# Fitting a minibinder to a GIY-YIG nuclease family protein

A lone tryptophan marks the binding site on our target, a GIY-YIG nuclease family protein from Eisenbacteria bacterium. It sits beside a methionine on a helix that mixes greasy and charged side chains, with a strand and a loop nearby.

Target sequence: MSNIDRKARIREYKETPRPAGVYRVRNSMRGKSLIGSTIDIPSMLNRHRFQLENGLHPDKELLGDWNEIGADAFEFETLDQLEPSDKPAYDPTEDLAVLKSMWIEKLTASGETLYQQSKRYT

The binder has 72 residues and meets the site with two helices.

Starting sequence: QEEEEEEEEKLEEVRKKMRRWLKMLLRFLEEDEEEEEEAGAAGAAASAAIAAIAVAIFYRHMIRYYRRVMRQ

Backbone model:
Amino acid sequence: MSNIDRKARIREYKETPRPAGVYRVRNSMRGKSLIGSTIDIPSMLNRHRFQLENGLHPDKELLGDWNEIGADAFEFETLDQLEPSDKPAYDPTEDLAVLKSMWIEKLTASGETLYQQSKRYT
Amino acid sequence: QEEEEEEEEKLEEVRKKMRRWLKMLLRFLEEDEEEEEEAGAAGAAASAAIAAIAVAIFYRHMIRYYRRVMRQ
Repeated sequence: MSNIDRKARIREYKETPRPAGVYRVRNSMRGKSLIGSTIDIPSMLNRHRFQLENGLHPDKELLGDWNEIGADAFEFETLDQLEPSDKPAYDPTEDLAVLKSMWIEKLTASGETLYQQSKRYT
Repeated sequence: QEEEEEEEEKLEEVRKKMRRWLKMLLRFLEEDEEEEEEAGAAGAAASAAIAAIAVAIFYRHMIRYYRRVMRQ
């Protein structure tokens, strides 16, 4: 498979709506991130944004940085998506935990630091 | 014996989870290799380190899962 074909396939994969996976709220000014996993990434990212905009976010350091630096320094992004399952009784909890662990280690190995809530389930 | 059949059912459950997590790991590594190719020669060493970390996470989670299933 050519490199171009592989890149096109990866782009199509990332653009296909799959709500479960691993996300990041990244403070680009300080290289610090909240990393989490969820069954519904769009809803979770909207919740984080709403909580930050209204002063309700439970991670006090993240909220403090948001208020001090401003919303424009923050990026809300999908890092990875969980493959769908055909099983009707599928429980993604452990699959999401494994995926989140891999992303946390990758990003921290490259120098990224984490807000405390990244170490909690969600 | 009935105990042997029950253990084989648990082992098959573990094998199914392992196959799913292995597929997830391989896709994760493939995407990481593409990022490192774009970053040039310096990226090859970083990619190897990330692969080792990801494999270690895979095994740690699999061991915990195996122990939990077999304890049932």

All structures here are computed, and so is each verdict on whether binding rises, falls or holds steady; nothing is measured. Each mutant carries swaps in the binder and is compared with the parent, the best design so far.

## 1. Positions 27 and 35

Problem: What happens in helix 1 with R to I at position 27 and E to K at position 35?

Solution: Computed binding goes down, so the parent stays. Binder R27 forms a salt bridge with target D80, as does binder E35 with target K106. Neither replacement holds a steady contact, and a new bridge from binder K23 to target E83 apparently cannot compensate.

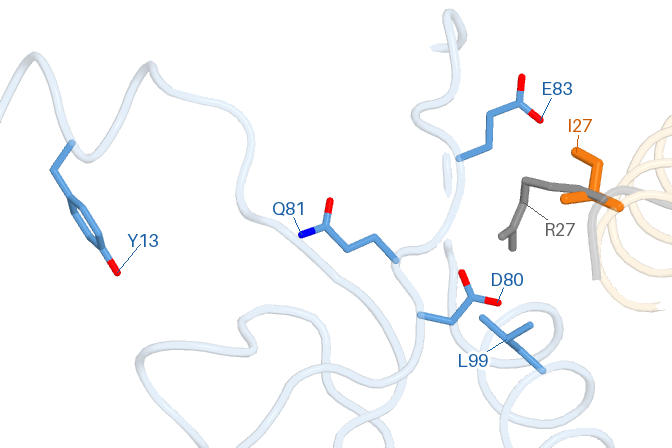
R to I at position 27 near target D80, Q81 and E83, with the old side chain gray, the new one orange and target residues blue. The close-ups each come from a single predicted structure, whose polar contacts are dashed; the text follows the consensus of the predictions, so the two can differ.

## 2. Positions 27 and 57

Problem: How about R to Q at position 27, with I to H at position 57 in helix 2?

Solution: The predicted loss is large, and the mutant is dropped. In the parent, R27 pairs with target D80 and I57 rests against target S101, M102 and E105. Losing charge and hydrophobic contact together may be the cause, but the mutant cannot be placed reliably on the target.

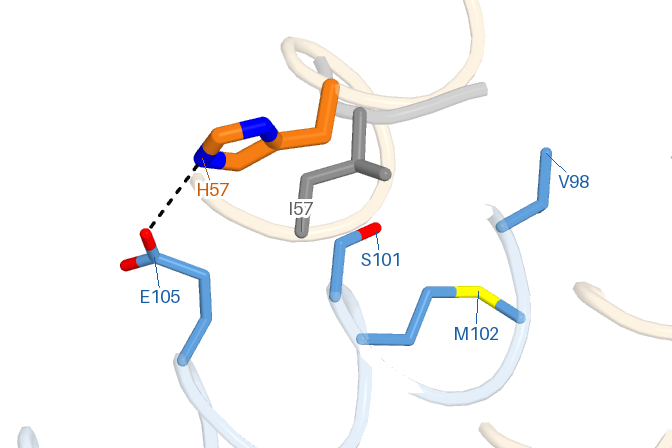
I to H at position 57, beside target V98, S101, M102 and E105.

## 3. Positions 31 and 59

Problem: What follows from E to R at position 31 in helix 1 and Y to L at position 59 in helix 2?

Solution: A predicted gain makes this the new parent. Binder E31 puts a negative charge near target D80. Arginine turns that mismatch into a salt bridge, hydrogen bonds to the backbone of target L79 and leans on target W103. Binder K23 also pairs with target E83. Position 59 has no lasting contact either way, so position 31 is the likelier contributor, though it is not tested alone.

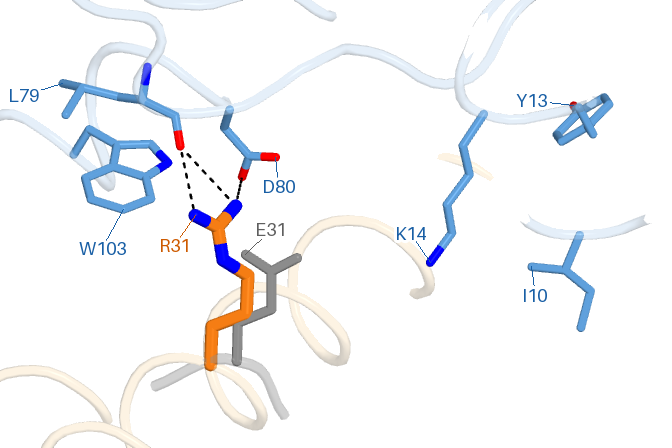
E to R at position 31, with target L79, D80 and W103.

## 4. Positions 27 and 31

Problem: How does the binder take R to Y at position 27 and R to K at position 31?

Solution: The pair is expected to hurt and is not kept. Tyrosine gives up the bridge to target D80. Lysine still reaches the backbone of target L79 but loses target D80 and W103, suggesting that positive charge alone does not reproduce arginine's reach and flat, hydrogen-bonding tip.

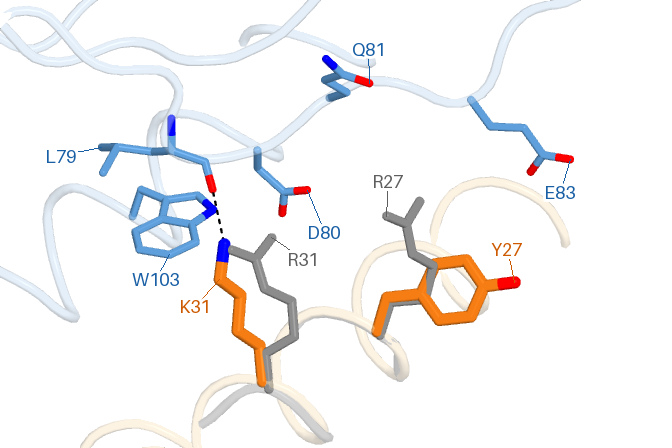
R to K at position 31 and R to Y at position 27, with target L79, D80 and W103.

## 5. Positions 17 and 61

Problem: What comes of K to N at position 17 in helix 1 and H to Y at position 61 in helix 2?

Solution: Computed binding goes down sharply, and the parent stands. Tyrosine retains histidine's contact with target V98, adds target A97 and hydrogen bonds to target S101. However, position 17 loses its bridge to target D95, and binder R20 lets go of the backbone of target E83. Added contacts at one spot need not improve the whole.

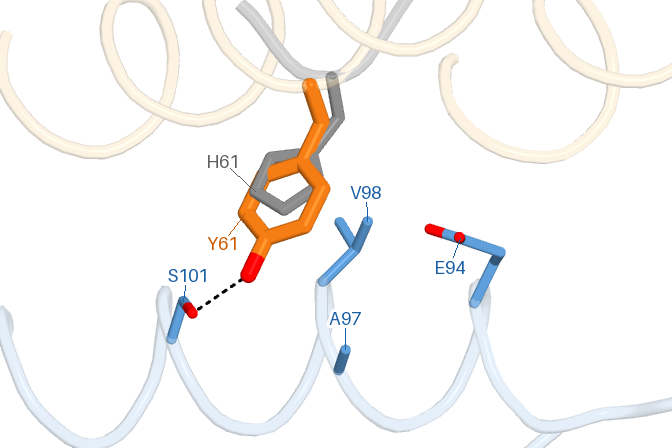
H to Y at position 61, among target A97, V98 and S101.

## 6. Positions 23 and 53

Problem: What about K to R at position 23 in helix 1 and I to A at position 53 in helix 2?

Solution: These swaps are expected to enhance affinity, and both carry forward. Position 23 still bridges to target E83, and the smaller alanine still meets target E105. Binder R20 gains packing and a salt bridge with target E83, so the benefit may be indirect.

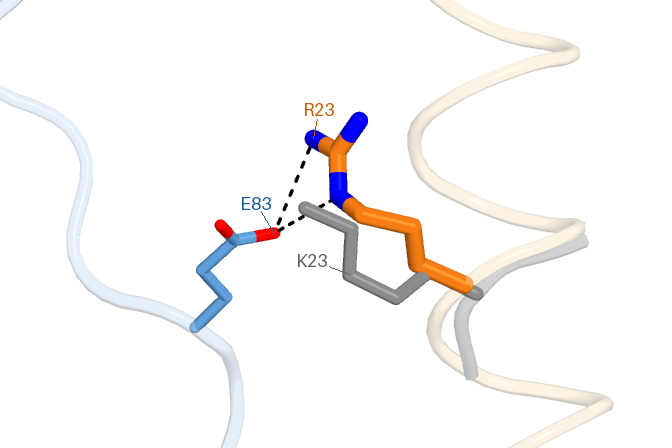
K to R at position 23, next to target E83.

## 7. Positions 25 and 54

Problem: Where do L to F at position 25 in helix 1 and A to E at position 54 in helix 2 lead?

Solution: They bring a large predicted loss and are discarded. Position 25 touches target M102 with either side chain. Binder A54 also sits against that methionine, whereas glutamate only grazes target M102, E105 and K106, and binder I57 loses M102 too. A charge is probably unwelcome on this greasy patch.

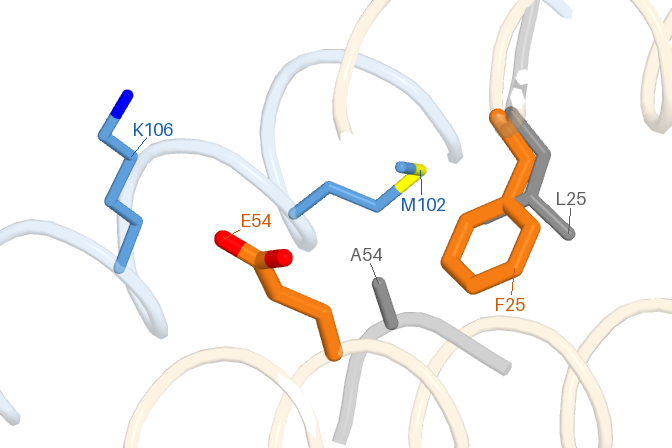
A to E at position 54 and L to F at position 25, with target M102 and K106.

## 8. Positions 21 and 46

Problem: What is the effect of W to R at position 21 in helix 1 and A to L at position 46 in helix 2?

Solution: Computed binding goes up, giving a new parent. Tryptophan lies against target E94, D95 and V98 and hydrogen bonds to D95; arginine instead forms salt bridges with E94 and D95. Leucine reaches target A109 and S110, where alanine has no stable contact. Better charge matching, the added packing or both could be responsible.

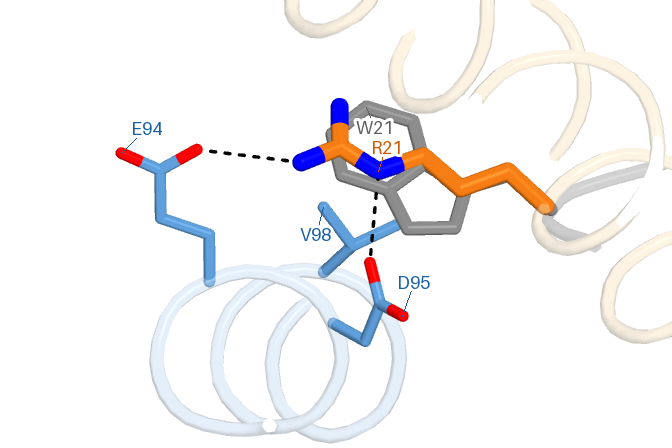
W to R at position 21, with target E94, D95 and V98.

## 9. Positions 18 and 28

Problem: How do M to K at position 18 and F to M at position 28 fare in helix 1?

Solution: They are expected to reduce affinity greatly, so the parent remains. Its F28 nestles against target M102, W103 and K106, while its M18 has no regular target partner. No trustworthy bound arrangement emerges for the mutant, so contacts cannot explain the result.

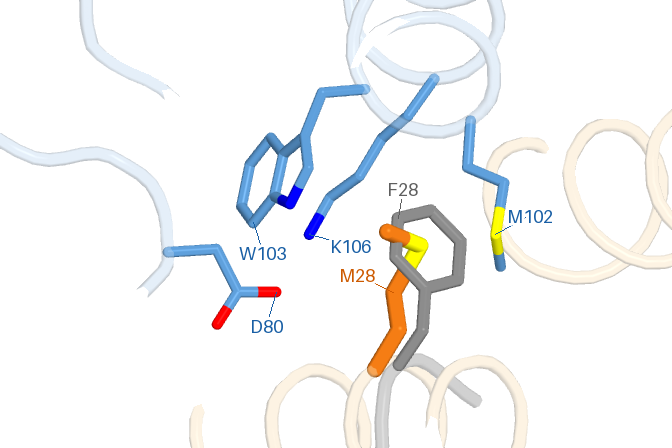
F to M at position 28, near target M102, W103 and K106.

## 10. Positions 28 and 54

Problem: What if F to M at position 28 comes with A to F at position 54?

Solution: The result is a predicted gain, and this mutant becomes the parent. Binder M28 keeps target M102 and W103 but releases K106, which binder F54 now covers along with M102. Binder M24 spreads onto target D95 and M102, although binder D32 loses its bridge to target K106. The previous mutant may therefore have suffered from lysine at position 18, or from losing one ring without gaining another.

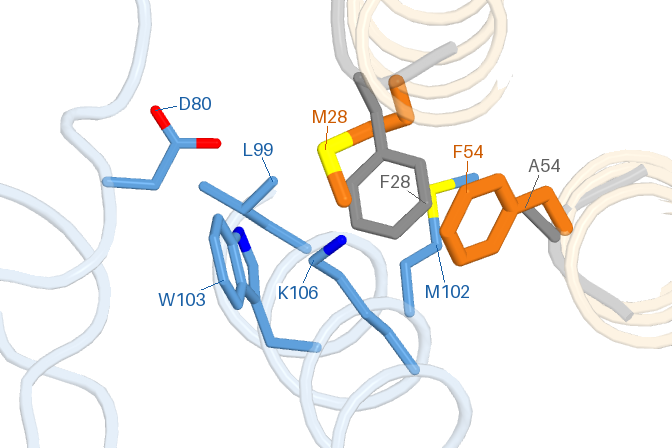
F to M at position 28 and A to F at position 54, around target M102, W103 and K106.

## 11. Positions 54 and 68

Problem: What happens in helix 2 with F to Y at position 54 and R to N at position 68?

Solution: Computed binding goes down, and neither swap is kept. Tyrosine covers target M102 and K106 just as phenylalanine does. Asparagine, however, forfeits the salt bridge to target E94, and binder R20 loses its bridge to target E83. Those missing charge pairs are the more visible explanation.

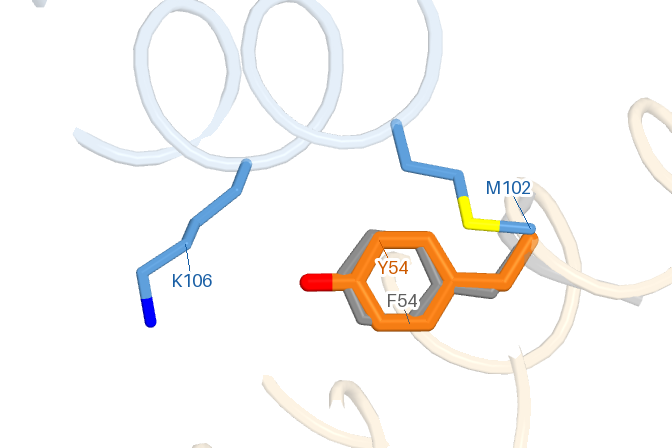
F to Y at position 54, beside target M102 and K106.

## 12. Positions 25 and 27

Problem: How about L to V at position 25 and R to H at position 27?

Solution: A predicted loss leaves the parent in place. Valine still touches target M102. Histidine contacts target D80 and hydrogen bonds to it, but this mostly neutral ring is probably a poor substitute for arginine's salt bridge.

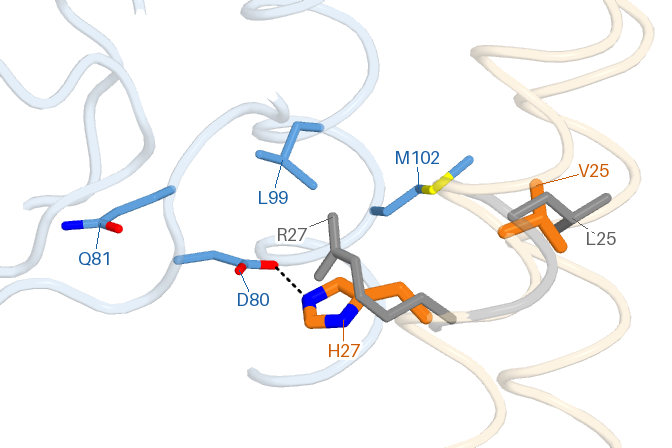
R to H at position 27 and L to V at position 25, with target D80 and M102.

## 13. Positions 27 and 35

Problem: What follows from R to L at position 27 with E to K at position 35?

Solution: This combination is expected to hurt and is set aside. Leucine abandons target D80, and lysine merely brushes target K106, offering a like charge where glutamate offers a salt bridge. The result echoes the first mutant on a different parent.

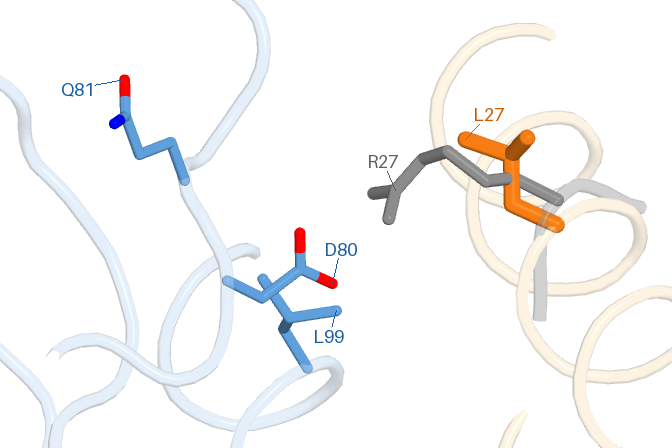
R to L at position 27, near target D80, Q81 and L99.

## 14. Positions 24 and 35

Problem: How does helix 1 take M to T at position 24 and E to Y at position 35?

Solution: The swaps are expected to reduce affinity, so the parent stays. Binder M24 stretches across target D95, V98, L99 and M102, while the shorter threonine only skims L99 and M102. Tyrosine drops the bridge to target K106. Either loss could matter.

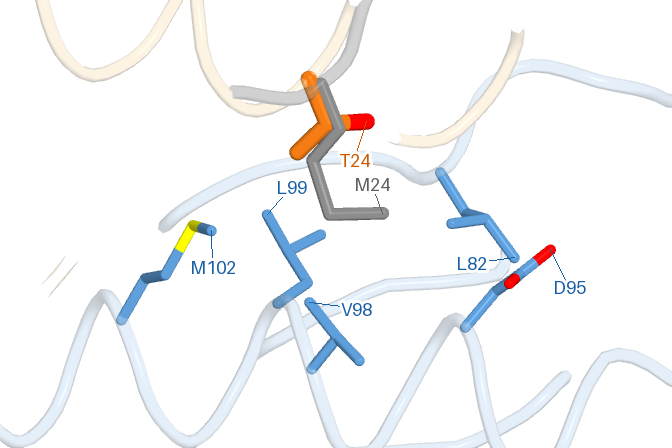
M to T at position 24, among target D95, V98, L99 and M102.

## 15. Positions 20 and 21

Problem: What comes of R to L at position 20 and R to H at position 21 in helix 1?

Solution: The outcome is a predicted loss, and the parent is retained. Binder R20 hydrogen bonds to target Y90 and the backbone of E83 and P84, and bridges to target E83 and D95. Leucine only rests on D95. Histidine trades salt bridges with target E94 and D95 for a hydrogen bond to D95 and packing against D95 and V98. This acidic region seems to prefer positive partners.

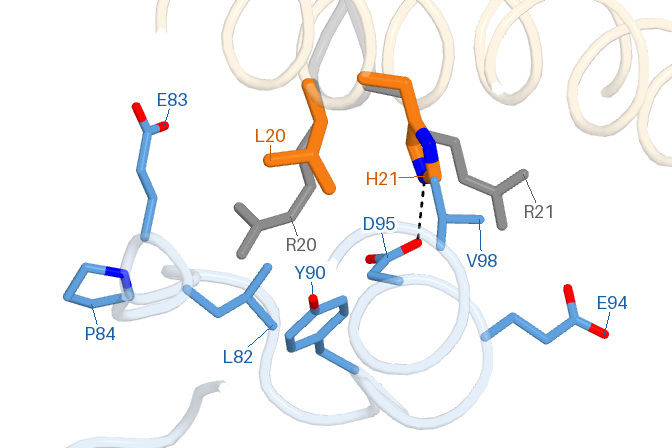
R to L at position 20 and R to H at position 21, with target E83, Y90, E94 and D95.

## 16. Positions 16 and 17

Problem: What about K to R at position 16 and K to G at position 17 in helix 1?

Solution: Computed binding goes down, and the swaps are dropped. Arginine leaves a positive charge near target K87, just as lysine does. Glycine removes the bridge to target D95 and may loosen the helix, which would fit binder R20 and R21 losing their respective bridges to target E83 and E94.

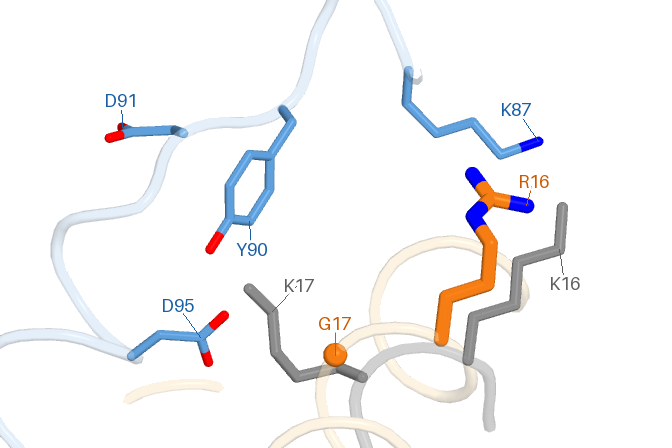
K to G at position 17 and K to R at position 16, near target K87 and D95.

## What this target wants

The best design is mutant 10, which also inherits the swaps of mutants 3, 6 and 8. It shows a large predicted gain over the start, with a confidently modelled interface.

Final sequence: QEEEEEEEEKLEEVRKKMRRRLRMLLRMLERDEEEEEEAGAAGAALSAAIAAAFVAIFLRHMIRYYRRVMRQ

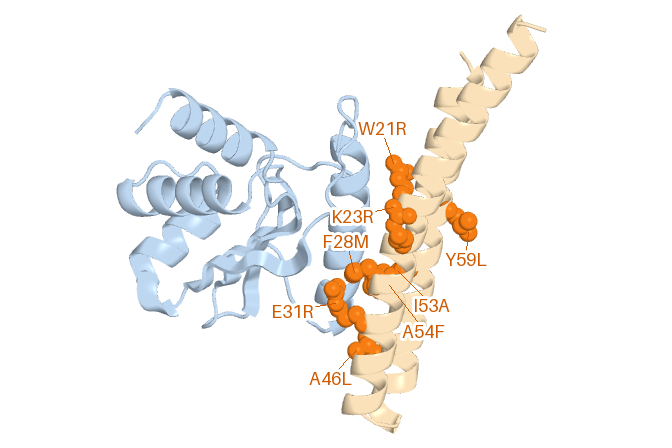
The final complex, with the target pale blue, the binder pale orange and side chains that differ from the start as orange spheres.

The predictions favor a hydrophobic center around target M102, supplied by binder M24, L25, M28, F54 and I57. Binder L46 and I50 extend that packing to target A109, and a small alanine suffices at position 53.

Around this center, they favor opposite charges, especially arginine against the target's acids. Binder R27 and R31 face target D80, binder R20 and R23 face target E83, and binder K17, R20, R21 and R68 serve the patch formed by target E94 and D95. Binder position 35 is best left acidic, opposite target K106.

Because the swaps come in pairs, rules for single positions remain inferences. Still, the predictions argue against giving up these salt bridges, particularly at position 27, where every replacement tried belongs to a mutant with a predicted loss. They also discourage a short side chain at position 24, an acid at position 31 or 54, and a polar ring at position 57.